# Designing an antibody Fv against a Kurthia SLAP domain-containing protein

The target is a SLAP domain-containing protein from Kurthia: MQLQYEKSWDKALASVDRTRIEQLFLHAKKSENFTAIREAVNHQETLLISVLIHNHSEKTLVFDQTSLDYELDGQHIATALFTLPQLKIPPHTSMPWTFLFPKGSYVRCDSYAGGTLSWTNVHQIK

The starting Fv, with VH and VL each numbered sequentially: VH: QVQLKESGPGLVAPSQSLSITCTVSGFSLRIADINWVRQPPGKGLEWLGMITIFEFEFYNSALKSRLSISKDNSKSQVFLKMNSLHTDDTARYYCARFLNNALAYWGQGTTLTVSS VL: DIQMTQSPASLSASVGETVTITCRASGNIGNYLAWYQQKQGKSPQLLVYYATNLADGVPSRFSGSGSGTQYSLKINSLQPEDFGSYYCQHNFTTPYTFGGGTKLEIK

The structures here are computed rather than measured, so read every effect on binding as a prediction.

## CDR-H1 and CDR-L1

Q: Would VH D33F be likely to compromise the binder's hold on the target?

A: Yes, the predicted loss is large. In the starting design, this CDR-H1 aspartate lies near target D17, an unfavorable pairing of negative charges. Phenylalanine removes the charge, but the variant cannot be placed reliably on the target. The ring may be too bulky for the site, though there are no dependable contacts to confirm that. The starting design remains the running best.

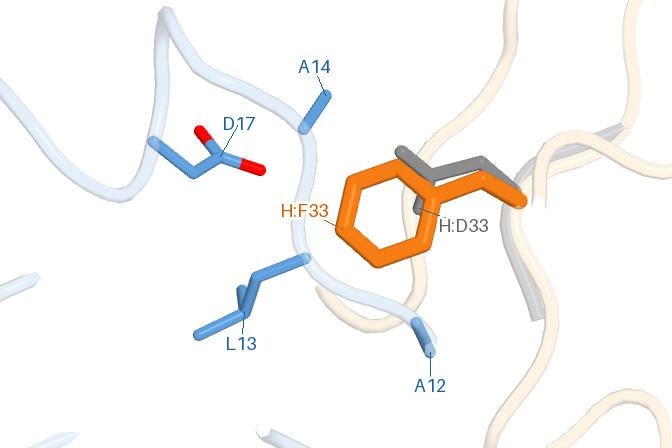
VH D33F laid onto the earlier pose, with the old side chain in gray, the new one in orange, and target A12, L13, A14 and D17 in blue. Each close-up shows one of several predicted models, with close polar atoms joined by dashes; the text counts only contacts that most of the models share.

Q: Suppose VH R30Y is introduced. What happens to binding?

A: It likely improves. The CDR-H1 arginine rests against target L100, whereas tyrosine covers both L48 and L100. An aromatic ring plausibly suits these leucines better than a flexible, charged side chain. Elsewhere, VH E55 gains contact with target A40, and framework residues VH D72 and S74 with target H43 and Q44, respectively. This candidate becomes the running best.

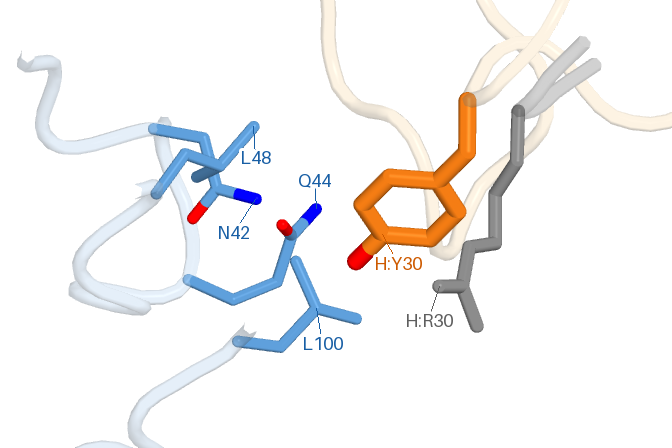
VH R30Y with target N42, Q44, L48 and L100.

Q: What is the expected outcome of VL G30N relative to the running best?

A: Binding is likely comparable. Neither glycine nor asparagine makes a lasting contact with the target from this CDR-L1 position, so the added amide has no evident partner. The substitution is not kept.

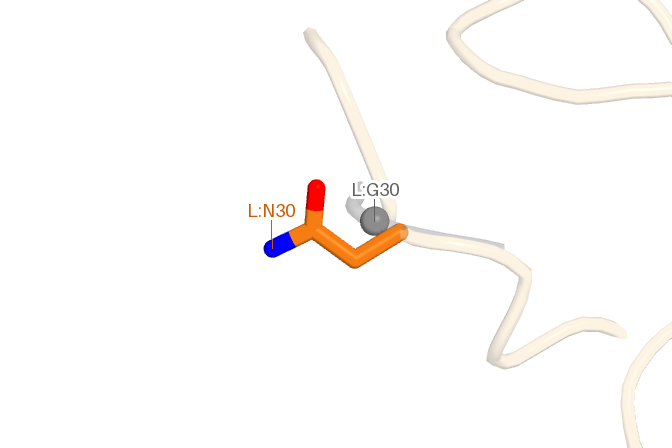
VL G30N, with no target residue near enough to be drawn.

## CDR-H2 and the CDR3 loops

Q: Is the VH I53F variant a poorer binder than the running best?

A: Yes, it is predicted to be much poorer. The CDR-H2 isoleucine sits against W9 and A12 in a helical stretch of the target. With phenylalanine, no trustworthy arrangement of the complex emerges. One possible reading is that this surface fits a compact aliphatic group better than a broad ring. Isoleucine stays.

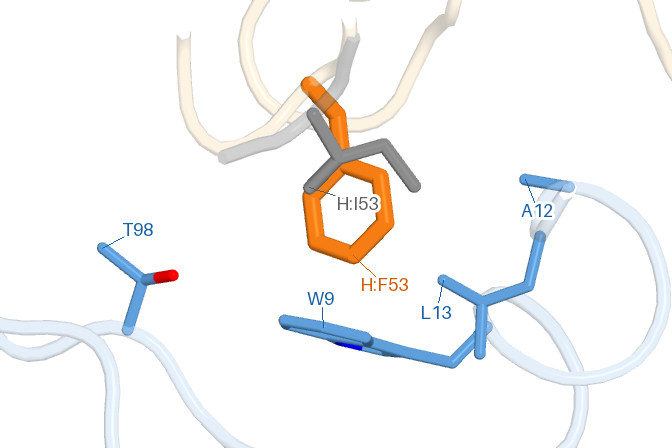
VH I53F laid onto the earlier pose, with target W9, A12, L13 and T98.

Q: Does the VH N101Y variant gain or lose affinity for the target?

A: It is expected to lose affinity. The CDR-H3 asparagine only grazes target L13, while tyrosine lies against target R18. Aromatic rings often pair well with arginine, so the new contact does not itself explain the loss. The running best is unchanged.

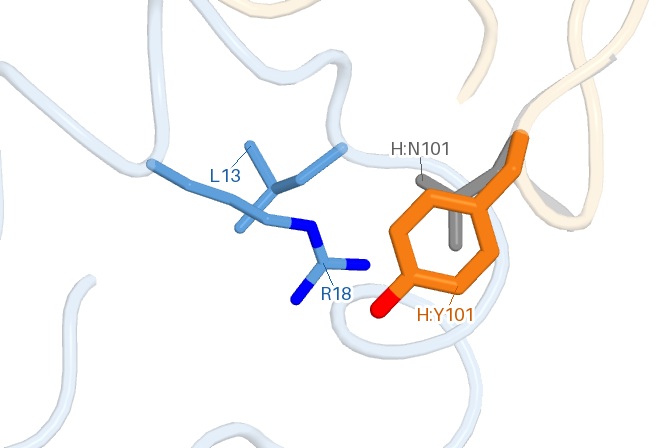
VH N101Y with target L13 and R18.

Q: Would VH I53F/F58Y/N101Y be likely to loosen the binder's grip?

A: Yes, the modeled grip is far weaker. VH F53 touches target L13 as well as the W9 and A12 that isoleucine reaches. In the same loop, VH Y58 keeps phenylalanine's contact with target V16 and adds a hydrogen bond to R20. VH Y101 again meets target R18, while VH Y30 loses target L48.

Added contacts evidently need not mean a better fit. Since VH I53F and N101Y each fare poorly alone, the effect of F58Y cannot be separated out. None is carried forward.

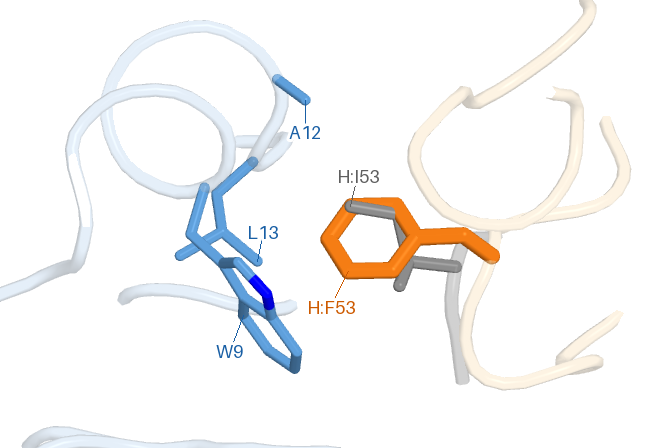
VH I53F within the combined candidate, with target W9, A12 and L13.

Q: Suppose the binder carries VL Y96L. How does its binding respond?

A: Probably with little change. The CDR-L3 tyrosine only brushes target A14 and V16, and leucine makes no persistent contact. Those glancing touches appear to contribute little. The running best keeps its tyrosine.

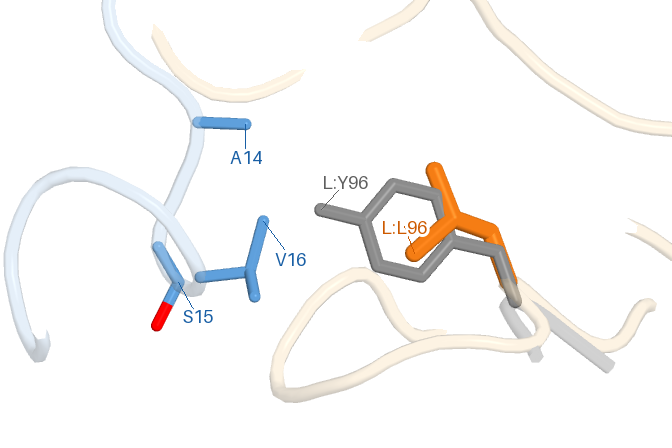
VL Y96L with target A14, S15 and V16.

## The target's leucine patch and the surroundings of D17

Q: How is VH Y30I expected to compare with the running best?

A: Binding is likely to be severely impaired. Tyrosine spans target L48 and L100, but isoleucine holds on to neither. VH F54, E55 and D72 also lose their packing against target R38, A40 and H43, respectively, although VH S70 picks up H43. Hydrophobicity alone seems insufficient here, perhaps because the shorter, branched side chain lacks the reach. Tyrosine stays.

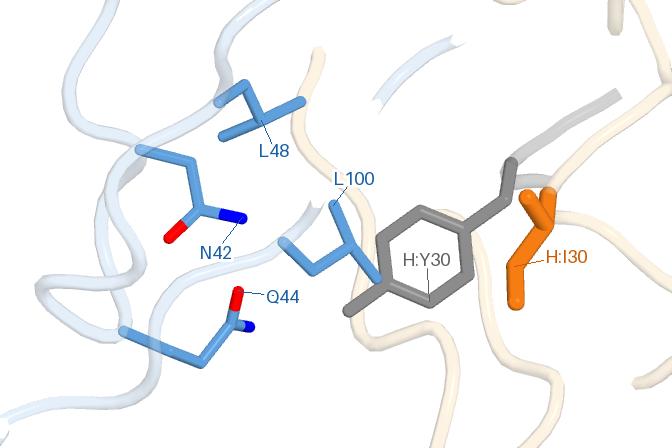
VH Y30I with target N42, Q44, L48 and L100.

Q: Is the variant with VH D33N/F54L and VL F92G a poorer binder than the running best?

A: No, it is predicted to be a better one. VH N33 lightly touches target A12 and A14 and removes the negative charge near D17, without the bulk of the phenylalanine tried earlier. In CDR-H2, VH L54 retains target W9, D17 and I37 while giving up the ring's contacts with L13, I21, R38 and S50. In CDR-L3, VL G92 preserves the hydrogen bond to target S15, which comes from the binder's backbone and needs no side chain.

Relief of charge repulsion is a plausible cause, but no candidate isolates any of these substitutions. All three enter the running best.

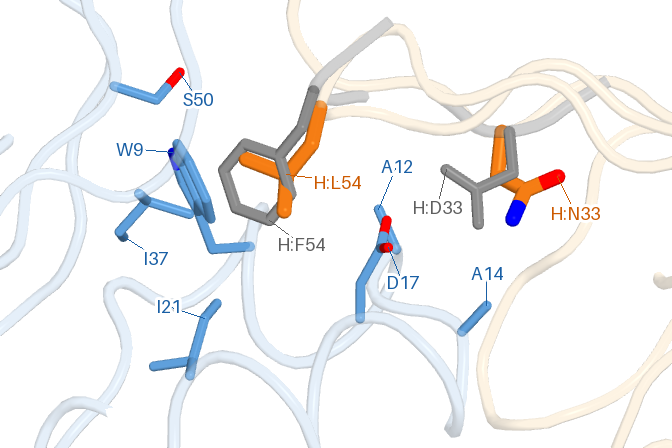
VH D33N/F54L with target W9, A12, A14, D17, I21, I37 and S50.

Q: Does VH T52P raise or lower affinity?

A: It lowers the computed affinity sharply. This CDR-H2 threonine nestles against target D17 and forms a hydrogen bond with it. Proline, which has neither a hydroxyl nor a backbone NH to donate, scarcely reaches that aspartate. It may also distort the loop: VH E55 loses target A40, VH F56 loses target R20, and VH Y30 loses target L48, though VH S70 gains target H43. Threonine is retained.

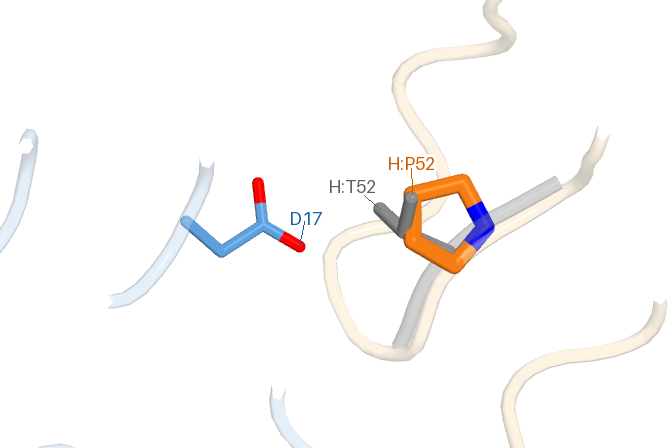
VH T52P with target D17.

Q: Would VH F56D be likely to compromise the hold on the target?

A: Yes, the hold probably weakens. The CDR-H2 phenylalanine lies against target R20 and R38. Aspartate forms salt bridges with both and still packs against R38, but it also brings a negative charge close to target D17, and VH E55 loses target A40. Repulsion and the loss of the ring's surface may outweigh the new ion pairs. The candidate is set aside.

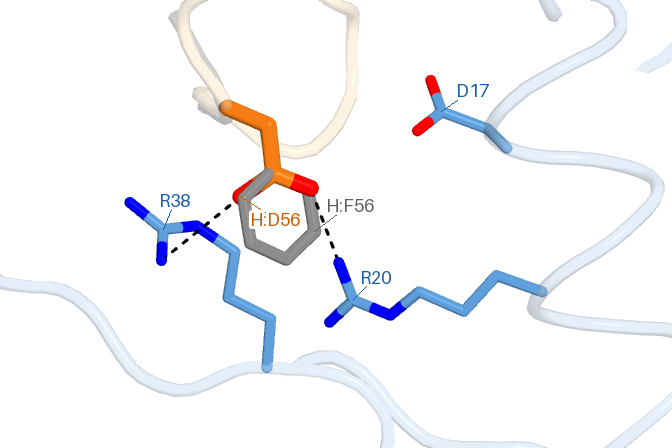
VH F56D with target D17, R20 and R38.

Q: Suppose VH Y30N is made in the running best. What becomes of binding?

A: It probably weakens. Asparagine gives up the packing against target L48 and L100 and finds no stable replacement, while VH E55 again loses target A40. A short polar amide seems a poor match for a pair of leucines. The substitution is dropped.

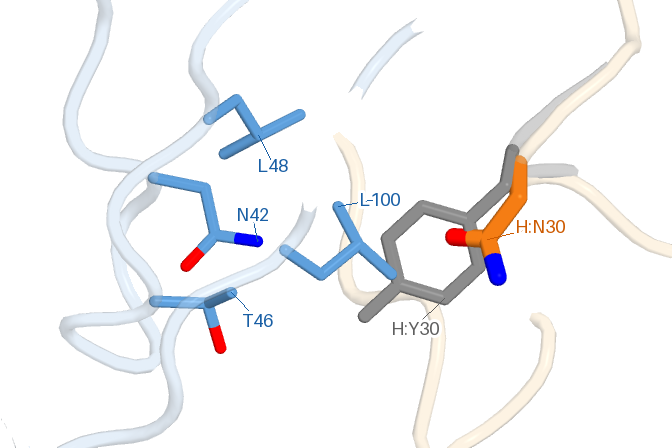
VH Y30N with target N42, T46, L48 and L100.

Q: What should we expect of VH Y30V relative to the running best?

A: Binding is likely impaired. Valine is nonpolar, but it only skims target L100 and misses L48. Together with the arginine, isoleucine and asparagine results, this suggests that the site rewards both reach and a broad packing surface. Tyrosine remains in place.

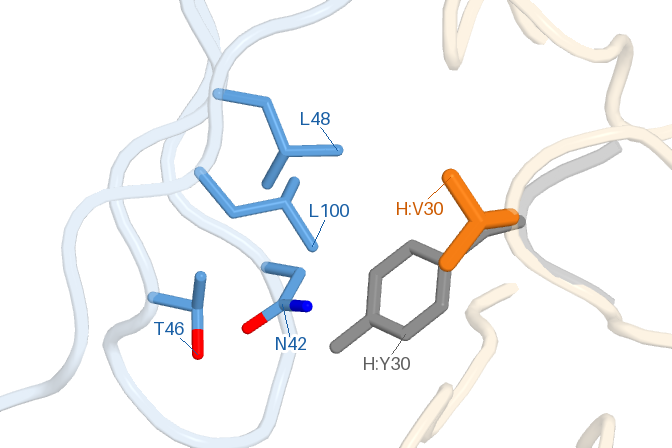
VH Y30V with target N42, T46, L48 and L100.

Q: Does the variant with VH T52V/E55Y and VL T94R bind more poorly than the running best?

A: Yes, far more poorly in the prediction. VH V52, similar in shape to threonine but lacking its hydroxyl, loses the hydrogen bond and packing with target D17. VH Y55 contacts target L48 and L100, where glutamate contacts A40 and L48. In CDR-L3, VL R94 trades threonine's faint touch on target V16 for a salt bridge with D17.

The binder also shifts on the target. VH Y30 leaves both leucines and VH L54 leaves target D17, while VH I31 gains target W9 and W97 and VH N33 bonds to the backbone of target A12. The new tyrosine may compete with VH Y30, but no single substitution can be blamed. None is kept.

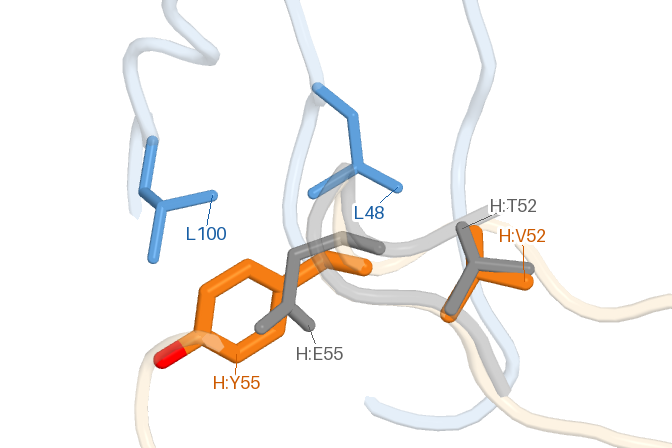
VH T52V/E55Y with target L48 and L100, the old binder laid onto the new pose.

## Around target A14, S15 and R38

Q: Does the VH F98E variant gain or lose affinity?

A: It gains predicted affinity. The CDR-H3 phenylalanine rests on target A14, whereas glutamate makes only marginal contact with K11 and A14. The new interactions appear in CDR-H1: VH Y30 forms a hydrogen bond to target N42, VH I31 meets target W9, and VH N33 bonds to the backbone of target A12.

Removing the ring may let that neighboring loop settle more closely. Attraction to target K11 could also help, although no salt bridge is seen. This candidate becomes the running best.

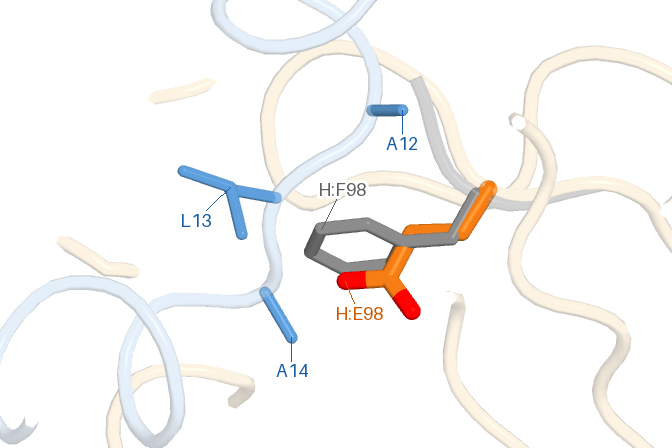
VH F98E with target A12, L13 and A14.

Q: Would VL Y32E be likely to weaken the binder's hold?

A: Unlikely; the hold probably stays about the same. The CDR-L1 tyrosine leans on target S15, and glutamate forms a hydrogen bond to it instead. VH N101 also gains a hydrogen bond to that serine, while the backbone of VL G92 loses its own. The exchanges appear to balance, and the substitution is not adopted.

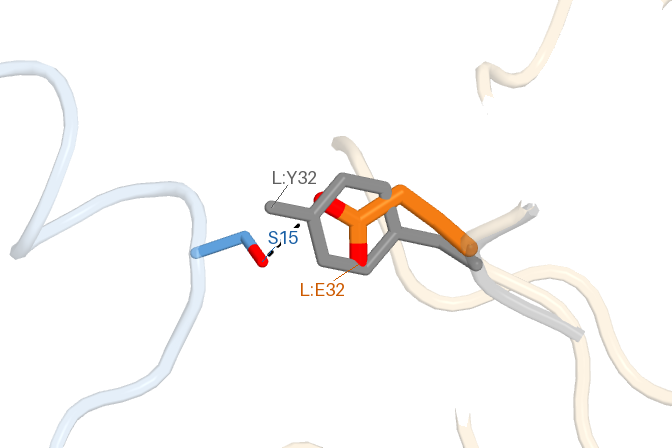
VL Y32E with target S15.

Q: Suppose VH E55A/F56V and VL Y96R are introduced together. What happens to binding?

A: It probably weakens a great deal. VH A55 keeps the backbone hydrogen bond to target R38 but loses glutamate's packing against A40 and L48. VH V56 still touches target R38 but no longer R20. VL R96, like the tyrosine it replaces, hardly reaches target A14.

VH Y30 also loses its hydrogen bond to target N42, although new ones join the VH N73 backbone to target Q44 and VH N101 to target S15. Reduced CDR-H2 packing is a reasonable explanation, but the added positive charge in VL may matter too. The running best stands.

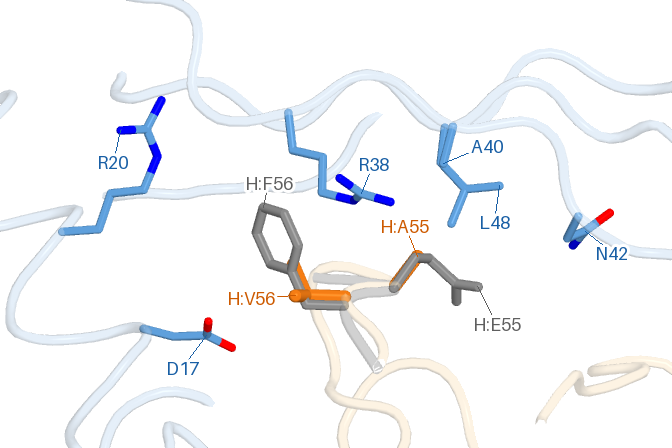
VH E55A/F56V with target D17, R20, R38, A40, N42 and L48.

## The whole interface

The best design overall carries VH R30Y/D33N/F54L/F98E and VL F92G. It is predicted to bind far better than the starting design, and its interface is modeled with confidence.

Its sequence is: VH: QVQLKESGPGLVAPSQSLSITCTVSGFSLYIANINWVRQPPGKGLEWLGMITILEFEFYNSALKSRLSISKDNSKSQVFLKMNSLHTDDTARYYCARELNNALAYWGQGTTLTVSS VL: DIQMTQSPASLSASVGETVTITCRASGNIGNYLAWYQQKQGKSPQLLVYYATNLADGVPSRFSGSGSGTQYSLKINSLQPEDFGSYYCQHNGTTPYTFGGGTKLEIK

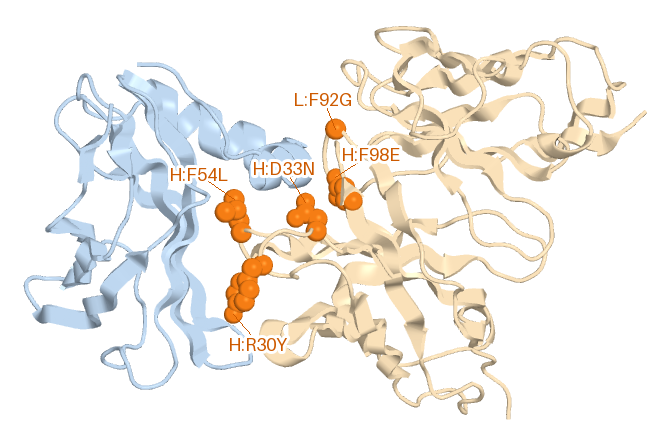
The final complex, with the target in pale blue, the binder in pale orange, and side chains that differ from the start as orange spheres.

The predictions favor an interface carried mainly by CDR-H1 and CDR-H2. At VH 30 they prefer tyrosine, which covers target L48 and L100 and forms a hydrogen bond to N42. Beside target W9, the best design uses the aliphatic side chains of VH I31, I53 and L54. Near target D17, the favored combination is neutral and polar, with VH T52 as a hydrogen-bond partner and a small amide at VH 33. VH E55 supplies the length to reach target A40 and L48, and VH F56 an aromatic face for target R20 and R38.

In CDR-H3, glutamate is favored over phenylalanine at VH 98, while VH L99 and N100 engage target K11. VL contacts target S15 and V16 and appears more tolerant, since the single substitutions at VL 30, 32 and 96 change predicted binding little.

The predictions argue against shorter side chains at VH 30, phenylalanine at VH 33 or 53, proline at VH 52, tyrosine at VH 101, and aspartate at VH 56, where the target's arginines have an acidic neighbor in D17.